# Minibinder mutations against a flavodoxin-like protein

The target is a flavodoxin-like domain-containing protein from Eubacteriales.

Target sequence: MNRRYSMKAAVRFQSRGGNTKAVAEIIAKMAGVKAEKAEVTLDEYVDILFVGGGVYMGKMDESLYHFLEKLDVDKVGELVCFSTSGSMGTTLKQIEQIAIKKGISVNENKLLIRMLLRGHSFLGLEGGKLTDKQIEKVEKYTEKVLETTRMG

Starting binder sequence: NHIKIMMKIILGMMKFLNKFLEKLDDILEEGNQSSEERRRYERKIAIAEKAYLFLEKKLFYLIKQQ

Here is the predicted structure of the unmutated complex.
Amino acid sequence: MNRRYSMKAAVRFQSRGGNTKAVAEIIAKMAGVKAEKAEVTLDEYVDILFVGGGVYMGKMDESLYHFLEKLDVDKVGELVCFSTSGSMGTTLKQIEQIAIKKGISVNENKLLIRMLLRGHSFLGLEGGKLTDKQIEKVEKYTEKVLETTRMG
Amino acid sequence: NHIKIMMKIILGMMKFLNKFLEKLDDILEEGNQSSEERRRYERKIAIAEKAYLFLEKKLFYLIKQQ
Repeated sequence: MNRRYSMKAAVRFQSRGGNTKAVAEIIAKMAGVKAEKAEVTLDEYVDILFVGGGVYMGKMDESLYHFLEKLDVDKVGELVCFSTSGSMGTTLKQIEQIAIKKGISVNENKLLIRMLLRGHSFLGLEGGKLTDKQIEKVEKYTEKVLETTRMG
Repeated sequence: NHIKIMMKIILGMMKFLNKFLEKLDDILEEGNQSSEERRRYERKIAIAEKAYLFLEKKLFYLIKQQ
């Protein structure tokens, strides 16, 4: 018996230079939703919440931390982590740790895209440009999460 | 002028480390390594990650002096 039904998803991201935003937008398009900034409150229950952020000087951005701390466990069936970072996977680990501490179920699929820090106009660095390979990585991760959840 | 040159050199090293890390991630994702080989790649990743962070901190310090 196929239980495929209307799965509700949401995407929340934090991005300073556009790298994580670009990833979030691909995820949101595949899930049929709009990527929203972490500052946008999650008002209704979702089966899957994708949450992602960048890494800045080895640390997670404070706005993403505040979103996670305010997140209502009863509105999230399962949380799925992603991040972009030039170096460490700090934010990826911290999203998972905070979610677990709050009793939110965390999907085993996690995505880290190694991307050079962007957004400094002095050096002419544009953010949010993914290579074809990086796009493929994002798409494979998203498809795996959505297919696994749809099949139950 | 010397500060701008130094910043470009640092950025070049960060670009190299970024591509190096991406390559190492790809190698580990393929999953064809012995446990010992995997640990060697993970150590390289850890070193490269620390090097990148050090350079990132240096770059931002120099940016603030402009």

All structures and binding outcomes here come from computation, not from experimental measurement.

## K57Y

K57Y was expected to enhance affinity over the starting binder. Like the lysine, Tyr57 on the binder's second helix lay against target Met57, and an aromatic ring plausibly suits that flexible, nonpolar side chain better. Binder Glu56 gained a hydrogen bond to the Met57 backbone, although binder Leu59 left target Leu123. This mutant became the parent, the best design so far and the basis for further mutations.

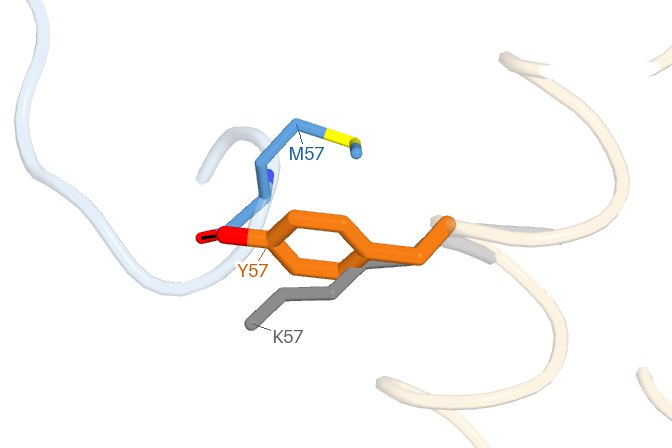
K57Y beside target Met57, with the old side chain gray, the new one orange and target residues blue. Here and below, any dashes link polar atoms that lie close in one sampled model; only those that persist from model to model count as bonds in the text.

## E49Y and F60M

Together, E49Y and F60M were expected to hurt binding badly. Binder Glu49 had rested against target Ser87 and Met88 and formed a salt bridge with Arg114. Tyr49 gave up that bridge, instead hydrogen-bonding to Ser87 and touching Gly86 and Leu116. Binder position 60 moved from target Met57 to His120 as the binder repositioned. The lost charge pair may have mattered, but neither mutation was tested alone.

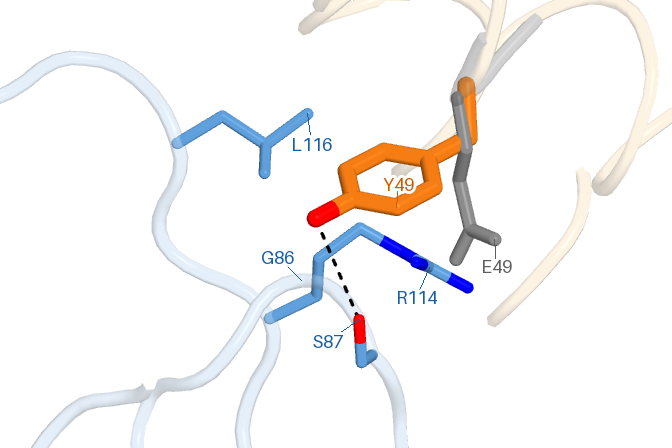
E49Y with target Gly86, Ser87, Arg114 and Leu116, the old binder overlaid on the new pose.

## L11F and E49L

A large drop in affinity was expected from L11F with E49L. The complex could not be modelled reliably, leaving no new contacts to read. Binder Leu11 had only grazed target Leu123, whereas Glu49 had paired with target Arg114, which leucine cannot do. Removing that acid was again a suspect, though the bulkier Phe11 could also have contributed.

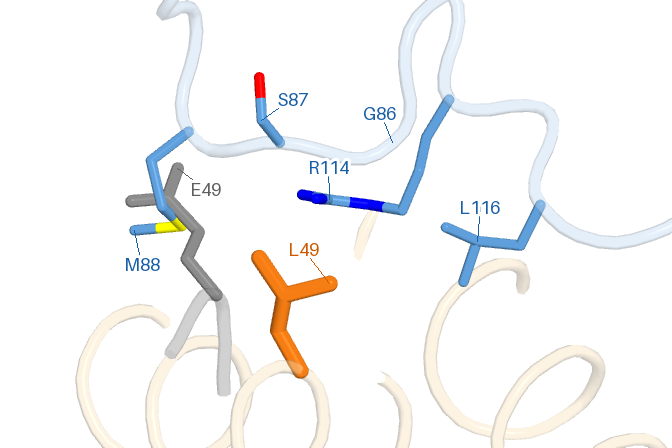
E49L near target Gly86, Ser87, Met88, Arg114 and Leu116.

## E56G

E56G was expected to reduce affinity sharply, and no dependable binding arrangement emerged. Binder Glu56 had leaned on target Met57 and hydrogen-bonded to its backbone. Glycine offers no side chain for either role and may also have loosened the second helix.

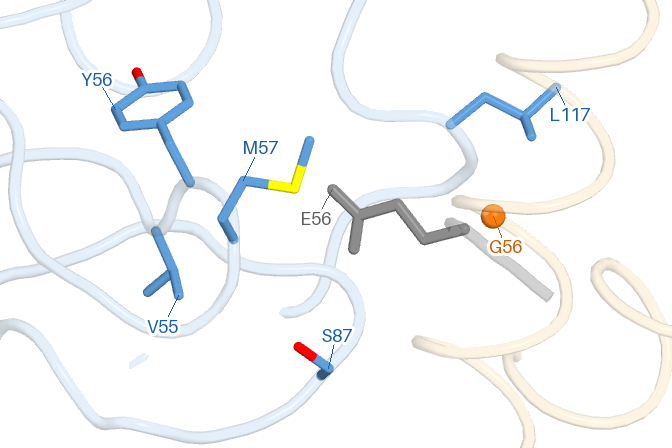
E56G near target Val55, Tyr56, Met57, Ser87 and Leu117.

## Y52V

Y52V was expected to help. Binder Tyr52 had touched target Gly86, Ser87 and Leu116 and hydrogen-bonded to the Leu117 backbone; Val52 kept only Gly86 and Ser87. On the binder's first helix, Met14 moved from target Leu117 to Leu116, and Asn18 from Met115 to Arg114. Binder Glu56 lost its backbone hydrogen bond. A compact side chain may have let the helices settle better against these loops, outweighing the lost bonds. The mutant became the parent.

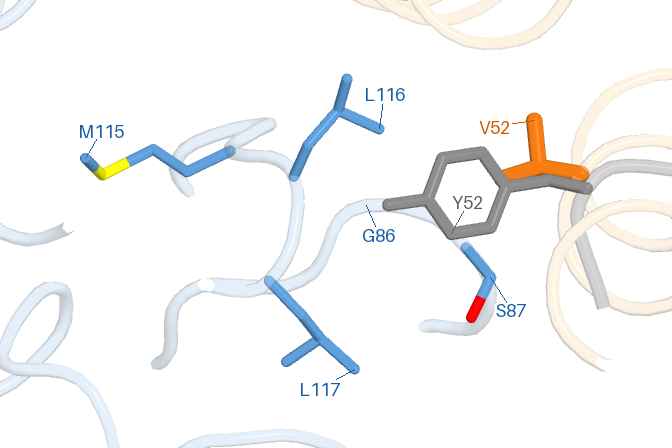
Y52V with target Gly86, Ser87, Met115, Leu116 and Leu117.

## N18W

With N18W, affinity was expected to fall steeply. Binder Asn18 had touched target Arg114 and Leu116 and hydrogen-bonded to the Arg114 backbone. Trp18 retained only Leu116. Binder Glu22 also lost target Arg114 and Gln134, and binder Val52 lost Gly86, suggesting that the large indole crowded a site suited to a small polar group.

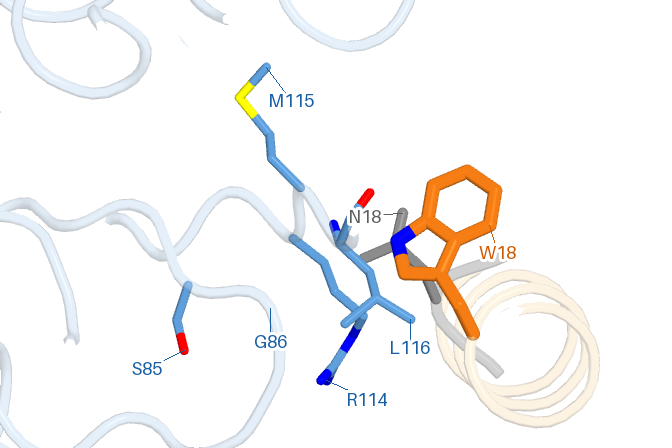
N18W beside target Ser85, Gly86, Arg114, Met115 and Leu116.

## L21A

L21A was expected to hurt substantially. Binder Leu21 had lain against target Arg114, while Ala21 made no lasting contact. Neighboring Glu22 lost its own contact with Arg114 and its hydrogen bond to target Gln134. Arginine has a nonpolar stem beneath its charged tip, and leucine probably supported it in a way a methyl group could not.

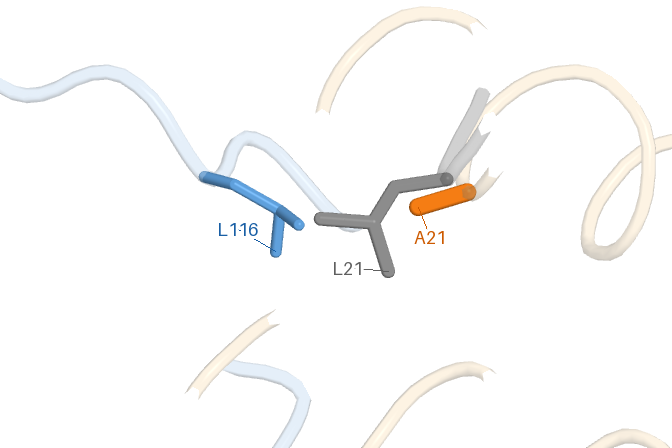
L21A with target Leu116, the old binder overlaid on the new pose.

## D25E

D25E was expected to leave affinity about unchanged. The longer acid preserved binder Asp25's salt bridge to target Arg114 and added contact with that residue. Binder Asn18 switched its backbone hydrogen bond from target Arg114 to Gly86, and binder Glu56 gained one to Ser87. Either acid seemed adequate, and the parent kept aspartate.

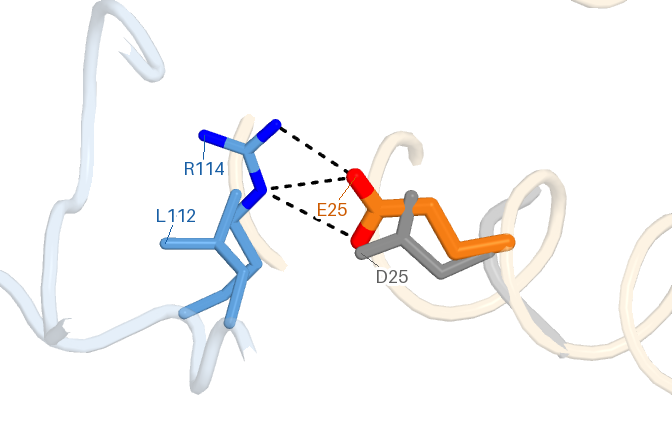
D25E beside target Leu112 and Arg114.

## K15V and V52T

Combining K15V with V52T was expected to make little difference. Binder Val15 touched target Leu116 as the lysine had. Thr52, similar in shape to valine, held target Ser87 but lost Gly86, while binder Glu56 regained its hydrogen bond to the target Met57 backbone. Both mutations may have been tolerated, or their effects may have cancelled. Neither was kept.

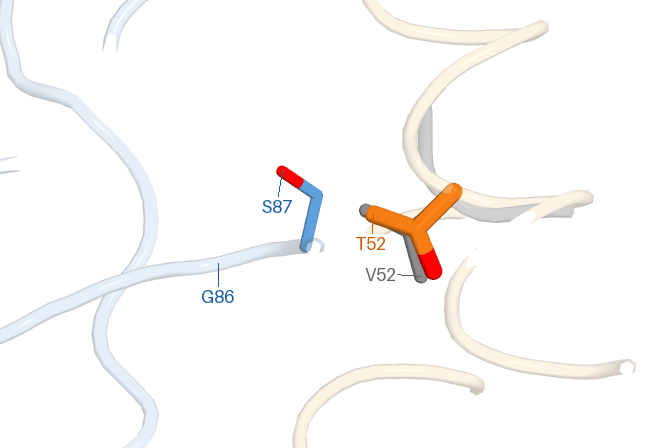
V52T beside target Gly86 and Ser87.

## K4H and L21E

The pairing of K4H and L21E was expected to reduce affinity greatly. The mutant had no trustworthy placement on the target. Binder Lys4 had made no persistent contact, whereas Leu21 had supported target Arg114. An acid beside arginine might look attractive, but this result and L21A both fit a need for nonpolar bulk at position 21. A contribution from His4 could not be excluded.

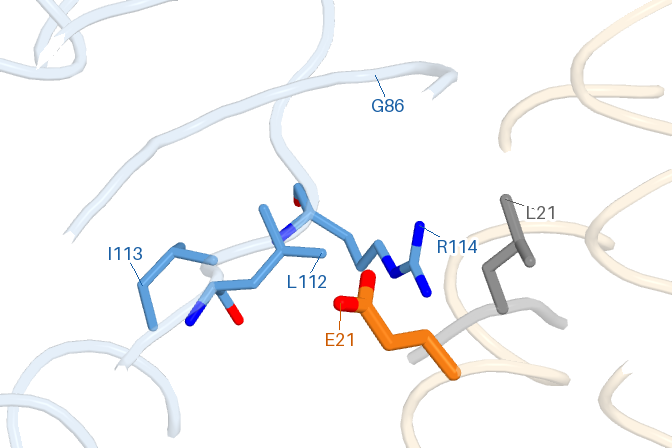
L21E overlaid on the earlier design's pose, with target Gly86, Leu112, Ile113 and Arg114.

## E56T

E56T was expected to hurt considerably. Binder Glu56 had contacted target Met57, but Thr56 only brushed Leu117. The binder moved, bringing its Leu53 against target Ser87, while its Asn18 lost Arg114 and its Glu22 lost the hydrogen bond to Gln134. A short, branched side chain seemed a poor substitute for glutamate, with effects reaching the other helix.

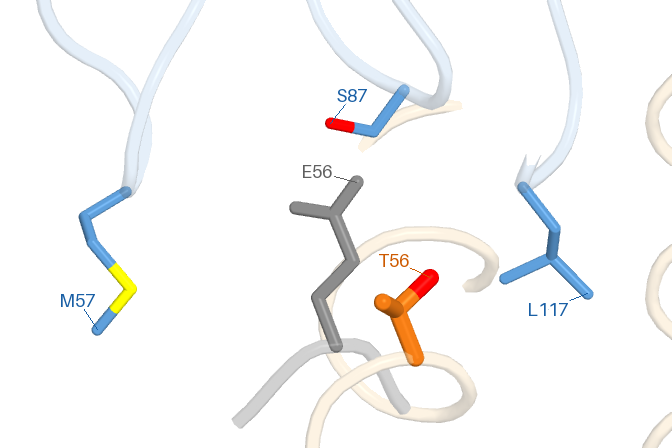
E56T near target Met57, Ser87 and Leu117.

## K4R

No appreciable change in affinity was expected from K4R. Neither lysine nor arginine at this end of the binder engaged the target consistently, which probably explained the indifference. Binder Ile63 picked up target Leu123 without evident benefit, and the parent was retained.

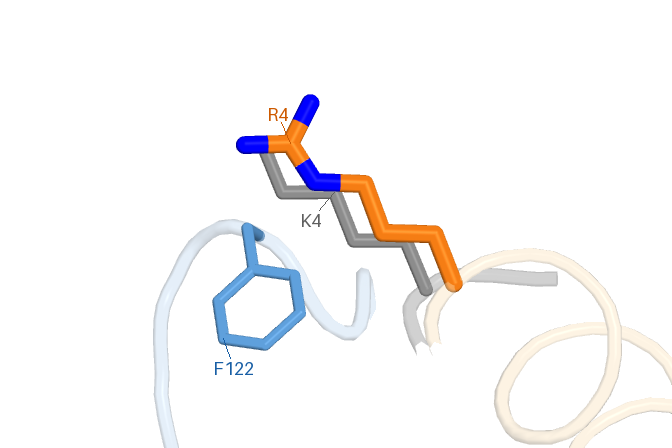
K4R with target Phe122.

## E22Q and F60V

E22Q together with F60V was expected to enhance affinity. Binder Glu22 had touched target Arg114, hydrogen-bonded to Gln134 and formed a salt bridge with Lys137. Gln22 stayed against Arg114 and hydrogen-bonded to its backbone, something an amide can do as a donor, while binder Glu29 took over Lys137.

On the second helix, Phe60 had scarcely met target Met57, whereas the smaller Val60 nestled against Met57 and Phe122. Binder Ile63 also reached target Leu123. Either mutation could have driven the gain, and both entered the new parent.

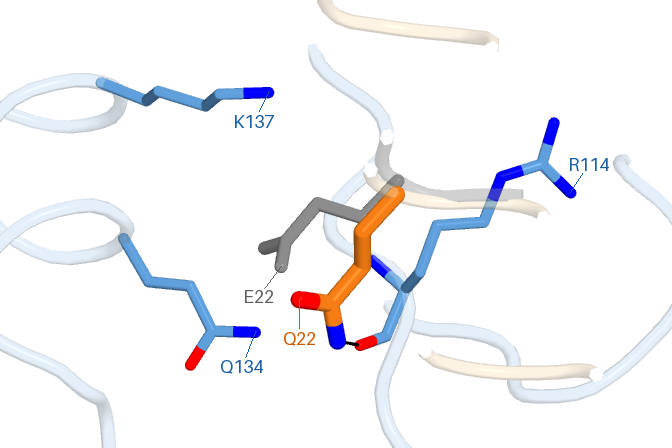
E22Q with target Arg114, Gln134 and Lys137.

## E56S

E56S was expected to reduce affinity. In this parent, binder Glu56 spanned target Met57 and Leu117. Ser56 kept only a glancing contact with Met57, and binder Ile63 lost target Leu123. Serine was probably too short to fill the space, so polarity alone did not replace glutamate.

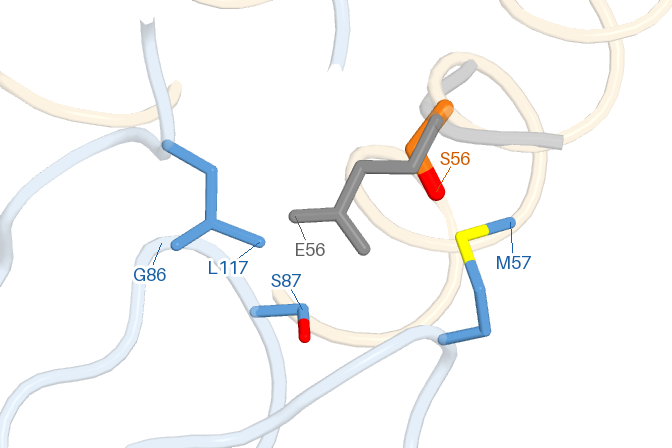
E56S near target Met57, Gly86, Ser87 and Leu117.

## V52K

V52K was expected to weaken binding severely. Lys52 left the target Gly86 and Ser87 site that valine had occupied, touching Leu116 and hydrogen-bonding to the Met115 and Leu116 backbones. The binder settled differently: its Glu56 reached target Arg118, but its Asp26 lost the salt bridges to Lys133 and Lys137. As with tyrosine, extra reach and hydrogen bonds seemed less useful here than a compact fit.

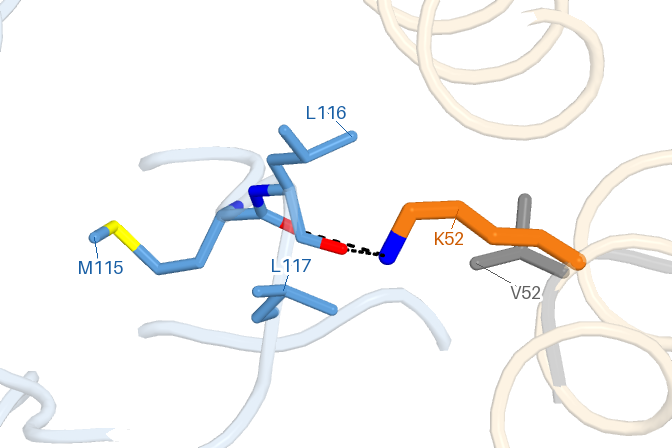
V52K with target Met115, Leu116 and Leu117, the old binder overlaid on the new pose.

## E56I

For E56I, a large loss of affinity was expected. Binder Ile56 kept target Met57 but not Leu117, and binder Leu59 lost target Phe122. These modest changes did not fully explain the size of the drop. Alongside the other replacements, the result suggested that glutamate's length, flexibility and polar tip mattered more than added hydrophobicity.

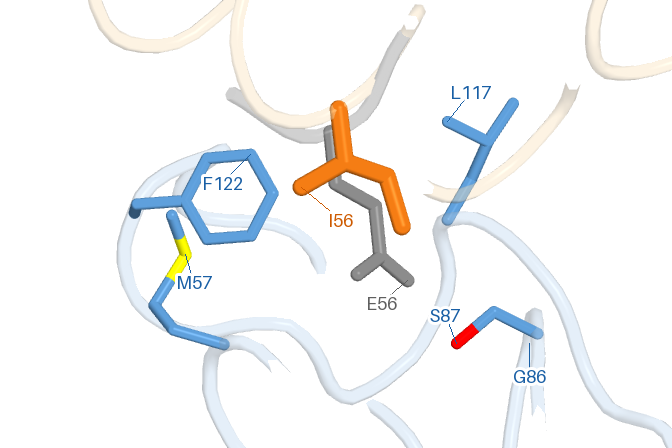
E56I near target Met57, Gly86, Ser87, Leu117 and Phe122.

## E29Q

E29Q was expected to hurt. Binder Glu29 had formed a salt bridge with target Lys137, which neutral Gln29 hardly reached. Binder Ile63 lost target Leu123, although binder Glu56 gained a hydrogen bond to the target Met57 backbone. Losing the charge pair was the likeliest cause, and the parent kept its glutamate.

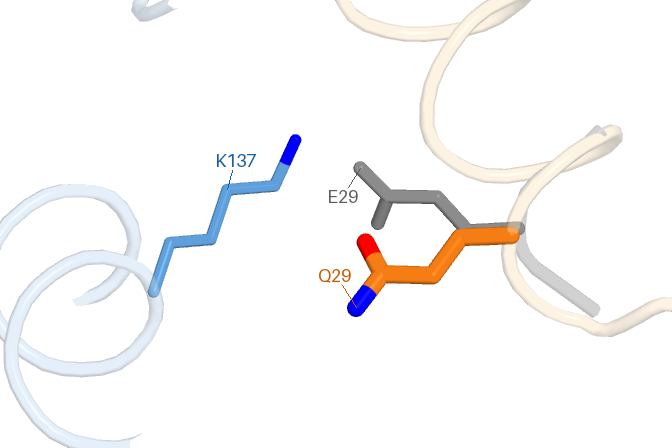
E29Q beside target Lys137.

## The resulting design

The best design carried E22Q, Y52V, K57Y and F60V. It was expected to bind much better than the starting binder, and its interface was modelled with confidence.

Final binder sequence: NHIKIMMKIILGMMKFLNKFLQKLDDILEEGNQSSEERRRYERKIAIAEKAVLFLEYKLVYLIKQQ

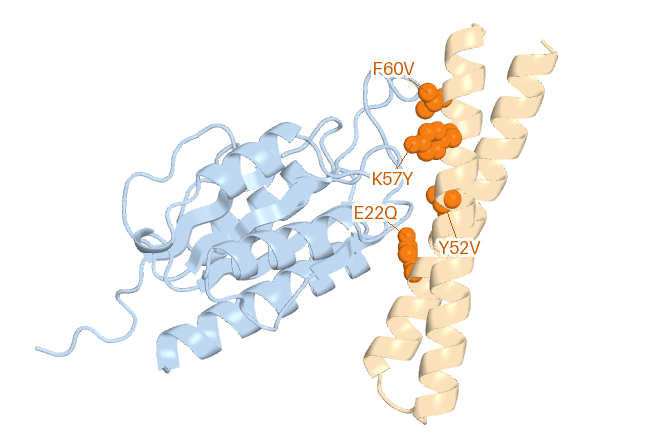
The final complex, with the target pale blue, the binder pale orange and side chains that differ from the start as orange spheres.

## What this target wants from a binder

The predictions favored surrounding target Arg114 with complementary binder side chains: small polar Asn18, nonpolar Leu21, either acid at 25, and Glu49. Support for Glu49 came only from double mutants. Binder Gln22 hydrogen-bonded to the Arg114 backbone, though its benefit was not separated from Val60's. Nearby, target Lys133 and Lys137 were met by binder Asp26, and Lys137 also by Glu29, where a negative charge was preferred.

Along the target's loops, the predictions favored a compact residue at binder position 52 against Gly86 and Ser87, glutamate at 56 between Met57 and Leu117, and tyrosine at 57 against Met57. Nonpolar binder residues completed the surface, with Met14 on target Leu116 and with Leu53, Leu59, Val60 and Ile63 across Met57, Met88, Phe122 and Leu123. Binder position 4 appeared peripheral.

The predictions argued against a bulky ring at binder position 18, shrinking or charging 21, neutralizing 29 and probably 49, long side chains at 52, and short or branched ones at 56. Extra hydrogen bonds did not by themselves improve predicted affinity; the favored designs kept both helices seated and the target's basic residues paired.